# Fitting a nanobody to a helical surface of an Rha family regulator

A patch of leucines and alanines offers few hydrogen-bonding side chains, so a binder must cover it with nonpolar groups while accommodating the charged residues at its rim. This was the problem posed by an Rha family transcriptional regulator from Aquitalea sp. USM4, of which the sequence here may be one domain. Every complex was modeled, and every binding outcome is a prediction rather than a measurement.

Target sequence: MEPIDKAISLAGNPTRLAKLVGLSQPTVRAWKLREKRIEADNVLKVSAALGYQVTPHELRPDIYPFETDAIPHEFREVLKEGK

Starting nanobody: QVQLVESGGGLVQAGGSLRLSCAVSGRSVSVANNGWFRQAPGKEREFVATISAGDGRTLYADSVKGRFTISRDTAKNMVFLQMNSLKIEDTALYYCAVTFVPLGDRYDDPDLWLYWGQGTQVTVSS

The two are predicted to dock like this:
């Protein structure tokens, strides 16, 4: 499942994700339809709104190249960082 | 995936007390905004109380302020609602809820709360 599809599914639907992050439903739908790539500033809003169940790295690995980039320390324990 | 399970509801006489519990899994209660909402028959779901991620700052609906107390236990990963001086109008199905978004002035909008339990019934009799 593509990361943006996972994000929409966790929120329930595109309209719900849009409301959680303060964006329009057409903006989120454009991501779902692959008409636009999720913008850098919206990656952090989406990831934070979902408790980092979809990470900034997953959404935009070209911007956030490491798995824990932009994830607050208090959330990293729940990501099961094994090593 | 965050899952929420409420317990502690029941029948109580007016003036009595109940303590509701919400077992949270999937994320620590300390990194989430946790809240309680309630829904009486024929009414919309209404905000009761919230405890903020991190610092644990609390907010209450005016109708319950001074009577209800929200708290959390991070070791057990639970959220509680202590309900004192119960009134007939407190009769409702009580839901715990979680959101990760900053709430600001929007704390009472159910659409901004991502995960919900199935609810526990509180019935207050005269």
């Amino acid at each position: 499942m593509e990361p943006i599809d996972k994000a929409i599914s966790l929120a329930g639907n595109p309209t719900r994700l849009a409301k959680l992050v303060g964006l329009s439903q057409p903006t989120v739908r454009a991501w779902k339809l692959r008409e636009k790539r999720i913008e850098a500033d919206n990656v952090l809003k989406v990831s934070a709104a979902l408790g980092y169940q979809v990470t900034p790295h997953e959404l935009r690995p070209d911007i956030y190249p490491f798995e824990t980039d932009a994830i607050p320390h208090e959330f990293r324990e729940v990501l099961k960082e094994g090593k | 995936q965050v899952q929420l399970v409420e317990s502690g509801g029941g029948l109580v006489q007016a003036g009595g007390s109940l303590r509701l519990s919400c077992a949270v899994s999937g994320r620590s209660v300390s990194v989430a905004n946790n809240g309680w909402f309630r829904q009486a028959p024929g009414k919309e779901r209404e905000f009761v109380a919230t405890i903020s991620a991190g610092d644990g700052r609390t907010l209450y609906a005016d109708s319950v302020k001074g009577r209800f107390t929200i708290s959390r236990d991070t070791a057990k990963n639970m959220v509680f609602l202590q309900m004192n001086s119960l009134k007939i109008e407190d009769t409702a199905l009580y839901y715990c809820a979680v959101t990760f978004v900053p709430l600001g002035d929007r704390y009472d909008d159910p659409d901004l709360w991502l995960y919900w339990g199935q609810g526990t019934q509180v019935t207050v009799s005269s």

Numbering runs sequentially along each chain, without an antibody scheme. Residues belong to the nanobody unless labeled as the target's. Each trial modified the best design so far, the incumbent, and was compared with it.

## Trial 1: V31L+F100I

V31 in CDR1 rested on target E74 and F75, while F100 in CDR3 covered target A49, L50, G51 and F75. The predicted consequence was greatly weakened binding. No reliable pose emerged. Isoleucine may have lacked the ring's breadth, though L31 could also have interfered.

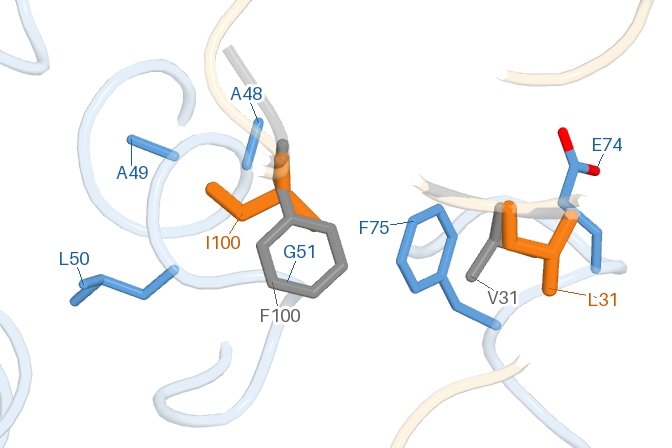
F100I and V31L laid onto the earlier pose near target L50 and F75, with old side chains gray, new ones orange and target residues blue. Throughout, dashed lines are the polar contacts of just the one model drawn; only those that persist from model to model count as bonds in the text.

## Trial 2: F100K+D109N

F100 lay on that nonpolar patch, and D109 in CDR3 formed a salt bridge with target K19. In this variant, the predicted interaction was severely weakened. The complex could not be modeled with confidence, perhaps because lysine brought a charge onto an oily surface.

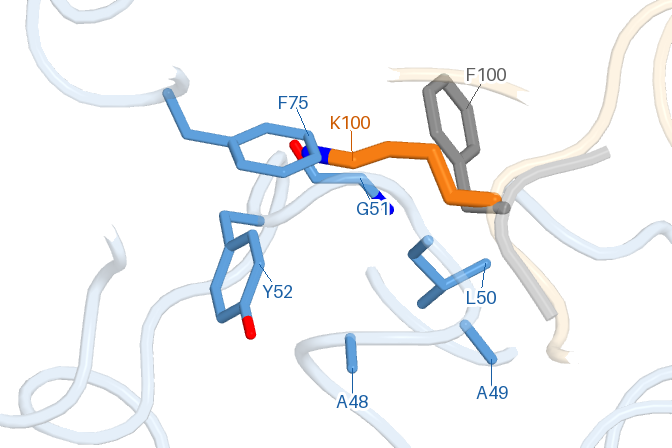
F100K laid onto the earlier pose near target A49, L50 and F75.

## Trial 3: R27K+S28T+F100W

In CDR1, R27 touched target V78 and hydrogen-bonded to the target G51 backbone, while S28 had no steady partner. F100 covered the nonpolar patch. These substitutions made predicted binding stronger, and the variant became the incumbent.

W100 kept phenylalanine's partners, K27 met target E81, and T28 remained free. V31 gained target V78, while D109 lost its salt bridge. The broader indole plausibly covered more surface, but its contribution was not isolated.

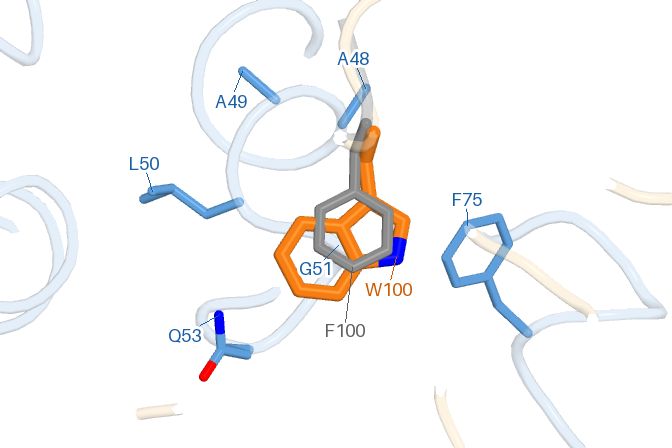
F100W beside target A49, L50, G51 and F75.

## Trial 4: G104E+L112R

In CDR3, G104 had no lasting contact, and L112 grazed target K19 and L20. With the pair installed, predicted affinity rose, and both were kept. R112 also brushed target V21 and G22, while E104 stayed unengaged. Arginine may suit the exposed carbonyls at this helix end, although such light contacts explain little.

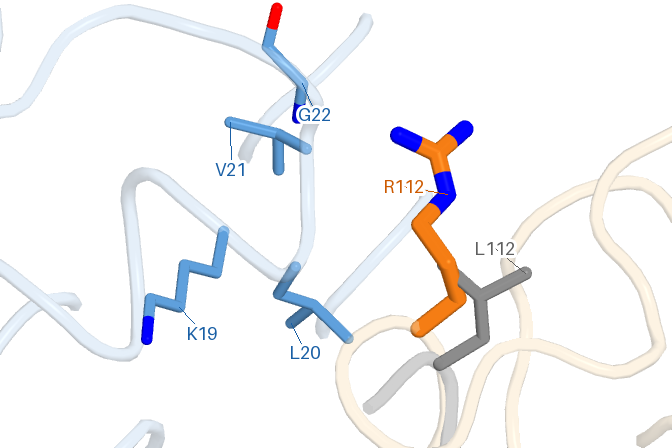
L112R near target K19, L20, V21 and G22.

## Trial 5: V101L+D111N

In CDR3, V101 sat against target L20 and A49, and D111 formed a salt bridge with target K19. The model suggested affinity far lower than before. L101 kept the same partners, and Y115 gained a hydrogen bond to the target L10 backbone. N111 left the lysine and made a backbone hydrogen bond to target R16. Losing the charge pair may have hurt, as may leucine's bulk.

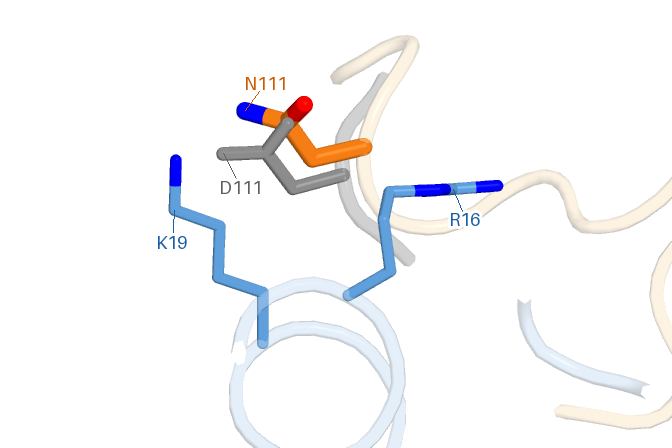
D111N near target R16 and K19.

## Trial 6: V101L+L114Y

V101 touched target L20 and A49, and L114, also in CDR3, touched target L20 and L50. The computed consequence was much weaker binding. No dependable pose was found. Enlarging both side chains may have crowded their shared surface.

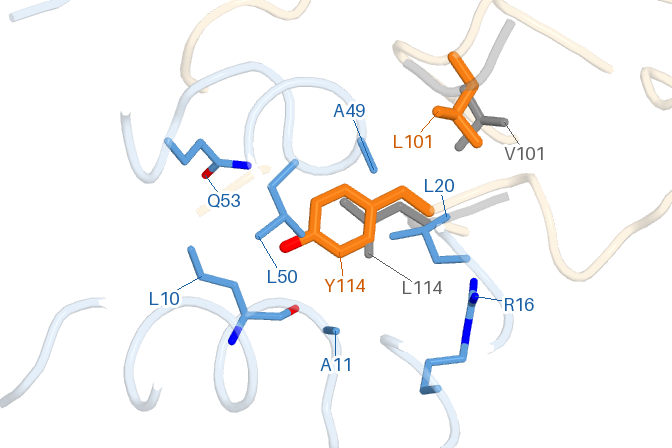
L114Y and V101L near target L20, A49 and L50.

## Trial 7: G54R+Y115F

G54 in CDR2 had no steady contact, and Y115 in CDR3 hydrogen-bonded to target Q53. Here the predicted interaction was strengthened, giving a new incumbent.

F115 settled against target L10, while R54 found no partner. K27 and T28 now hydrogen-bonded to target Q53, and T28 also to the target G51 backbone. Q1 lost its bond to target Q53, K27 left target E81, and W100 left target A49. Removing the hydroxyl may have freed the glutamine for CDR1, though R54 could share the credit.

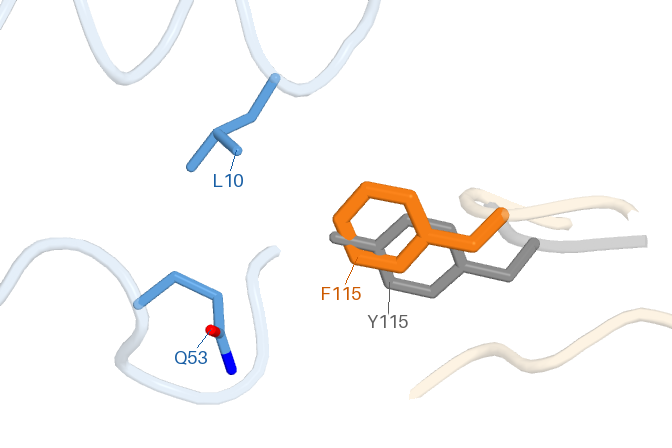
Y115F near target L10 and Q53.

## Trial 8: T28S+F115Y

Besides its hydrogen bonds, T28 nestled against target F75, V78 and L79, while F115 touched target L10. Restoring the starting residues made predicted binding far weaker.

S28 kept the bond to target G51 and gained a backbone bond with target K83, but lost the nonpolar contacts. Y115 reclaimed target Q53 from K27 and T28. This suggested that threonine's methyl group, the hydroxyl-free ring at 115, or both mattered.

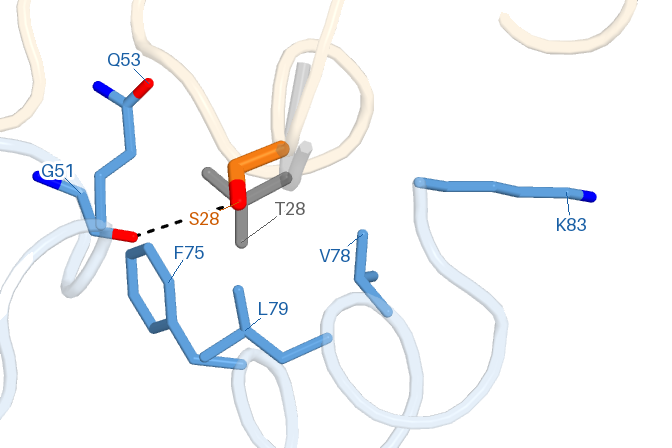
T28S near target G51, Q53, F75 and L79.

## Trial 9: G26A+W113F+F115L

G26 in CDR1 had no steady partner, W113 in CDR3 skimmed target R16 and L20, and F115 rested on target L10. With these substitutions, expected affinity fell steeply.

A26 remained free, F113 made a backbone hydrogen bond to target R16, and L115 only grazed target L10. K27 and T28 lost their hydrogen bonds. Smaller CDR3 side chains or a less flexible CDR1 may have shifted the fit.

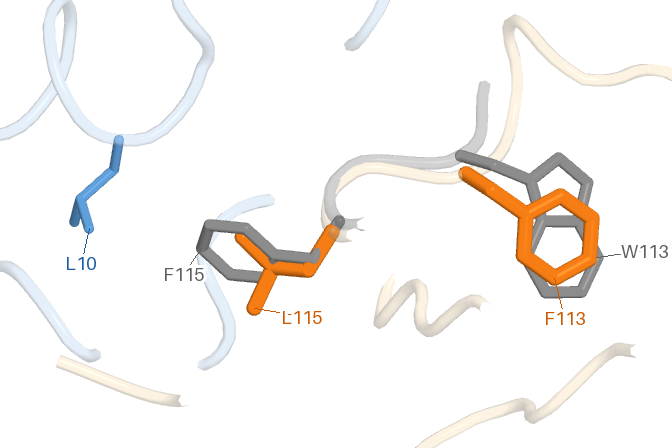
W113F and F115L with target L10.

## Trial 10: T28E+S30I+R54I

T28 held target G51, Q53 and the nearby nonpolar residues, S30 in CDR1 brushed target V78, and R54 was unengaged. The model placed affinity far below the incumbent's.

I30 leaned on target V78 and I54 grazed target E74, but E28 merely touched target Q53. K27 lost its hydrogen bond, and L114 left target L50. A carboxylate probably suited threonine's partly nonpolar niche poorly.

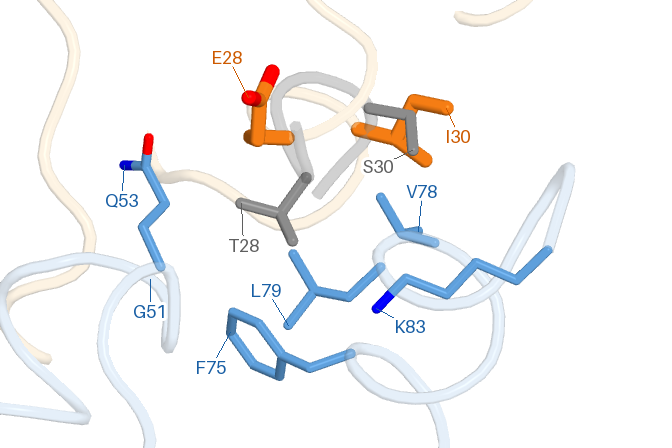
T28E and S30I near target Q53, F75 and V78.

## Trial 11: S30R+D111P

S30 lightly touched target V78, and D111 paired with target K19. The predicted result was sharply weakened binding. R30 formed a salt bridge with target E81, and P111 made a backbone bond to target R16. The new bridge apparently could not offset losing the old one and the CDR1 hydrogen bonds to target Q53.

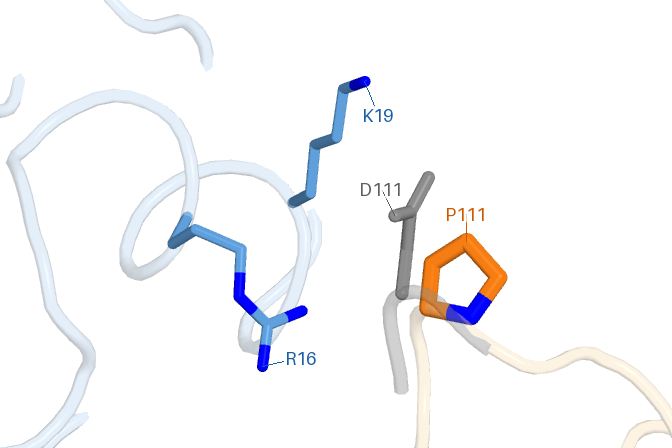
D111P near target R16 and K19.

## Trial 12: R54E

R54 had no persistent target contact. In the R54E variant, the modeled interaction was greatly weakened. E54 had no partner either, yet K27 switched to a salt bridge with target E81, and the K27 and T28 hydrogen bonds vanished. Longer-range electrostatics might be responsible, but no direct contact explains the shift.

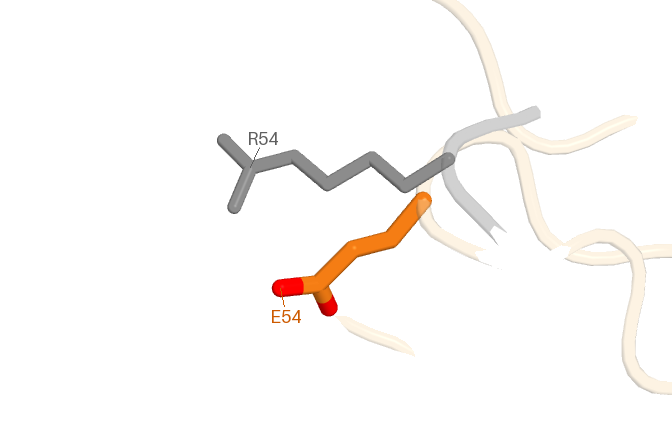
R54E with the old binder laid onto the new pose and no target residue close enough to draw.

## Trial 13: W100S+L114V

W100 covered target L50, G51 and F75. L114 touched target A11, L20 and L50, with a backbone bond to target R16. Shrinking both made predicted binding much weaker. No credible pose remained, probably because too much nonpolar contact had been removed.

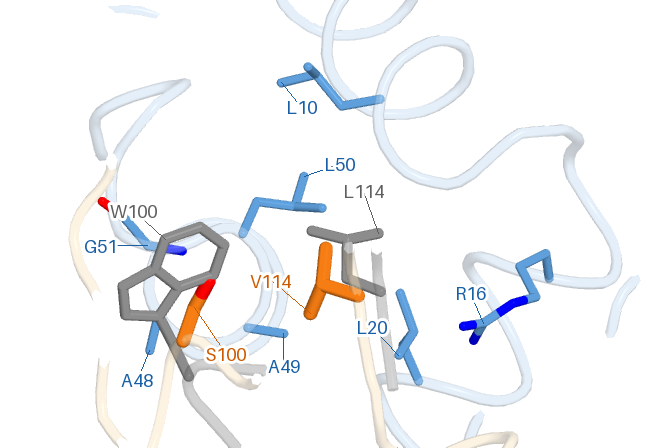
L114V and W100S near target L20, L50 and G51.

## Trial 14: K27R+W100Y

K27 touched target L79 and bonded through its backbone to target Q53, close to the like-charged target K6. W100 covered its usual patch. With this pair, predicted affinity fell.

Y100 kept tryptophan's partners and added target A49, while R27 formed a salt bridge with target E81. T28 lost its hydrogen bonds and its contact with target F75, which may have outweighed those gains.

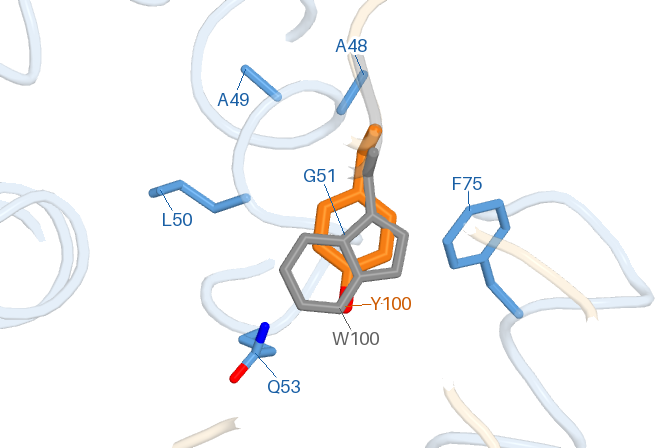
W100Y beside target A49, L50, G51 and F75.

## Trial 15: R106G

R106 in CDR3 made no steady target contact. The model suggested that R106G left affinity higher than before, and it was carried forward. G106 made no contact either. Glycine may have eased the loop's conformation, but the contacts offer no explanation.

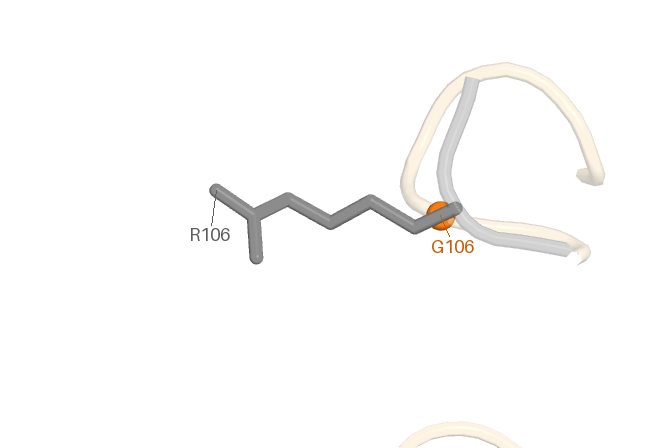
R106G, with no target residue near enough to draw.

## Trial 16: T28L+D111Q

T28 hydrogen-bonded to target G51 and Q53 and touched target F75 and L79. D111 now simply rested against target K19. The predicted consequence was weakened binding.

L28 touched target G51, Q53, V78 and L79 without hydrogen bonding, and Q111 stayed against the lysine, adding a backbone bond to target R16. K27 lost its bond and L114 left target L50. Nonpolar contact alone seemed a poor replacement for threonine, though the lost charge may also have counted.

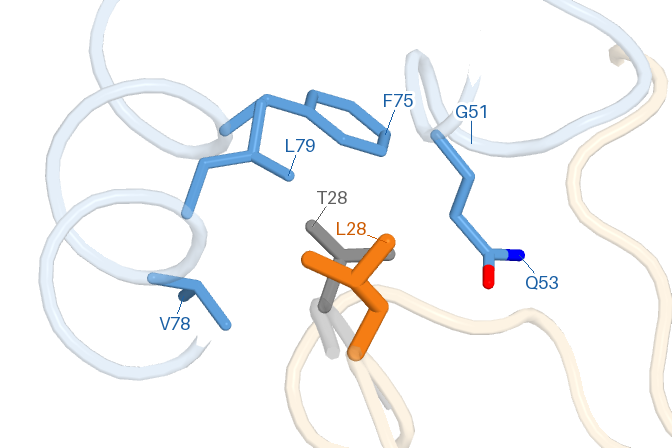
T28L near target G51, Q53, V78 and L79.

## Trial 17: L114F

L114 lay against target A11, L20 and L50, its backbone bonded to target R16. In the L114F variant, the predicted interaction was far weaker. F114 retained all of these and added target L10, while K27 gained contact with target Q53. The ring may have fitted less comfortably, but the contacts do not show why.

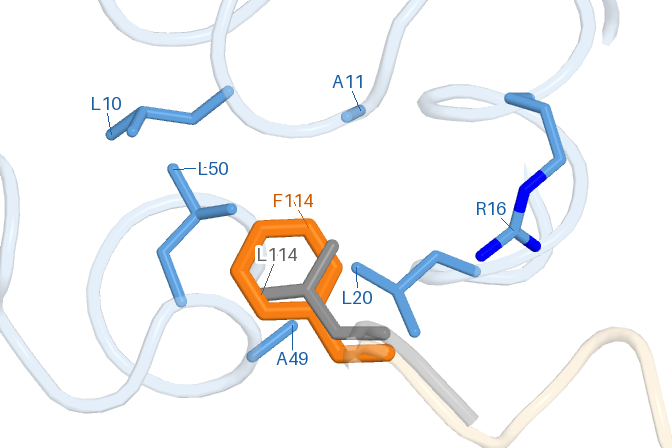
L114F among target L10, A11, L20 and L50.

## What this target wants from a binder

The best design came from trial 15 and carried R27K+S28T+G54R+F100W+G104E+R106G+L112R+Y115F. It had a confidently modeled interface and was predicted to bind far better than the start.

Final nanobody: QVQLVESGGGLVQAGGSLRLSCAVSGKTVSVANNGWFRQAPGKEREFVATISARDGRTLYADSVKGRFTISRDTAKNMVFLQMNSLKIEDTALYYCAVTWVPLEDGYDDPDRWLFWGQGTQVTVSS

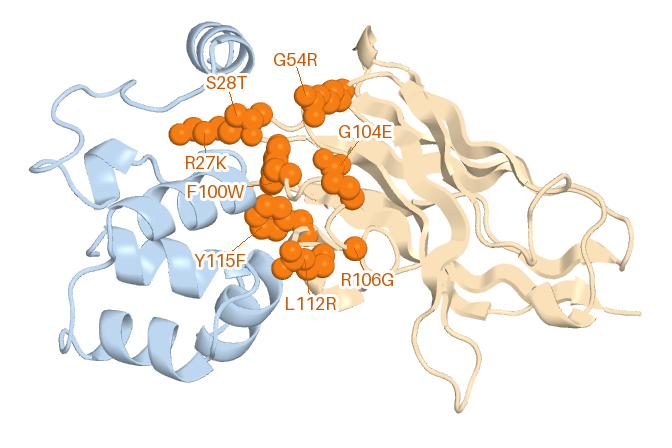
The whole final complex, with the target pale blue, the binder pale orange and side chains that differ from the start as orange spheres.

The predictions favor a closely fitted nonpolar core: a broad aromatic, preferably W100, over target L50, G51 and F75, compact V101 against target L20 and A49, and L114 among target A11, L20 and L50. Beside it, they favor T28, which combines nonpolar contact with hydrogen bonds to target G51 and Q53, supported by K27 and V31. At the edges, they favor acidic D111 near target K19, R112 bonding to the target L20 backbone, and phenylalanine at 115. Most of these preferences rest on combined substitutions.

The predictions disfavor small or charged residues at 100, loss of the acid at 111, and changes that displace T28. Single substitutions argued specifically against phenylalanine at 114 and glutamate at 54, and for glycine over arginine at 106. Extra contacts, including salt bridges to target E81, did not guarantee better predicted binding.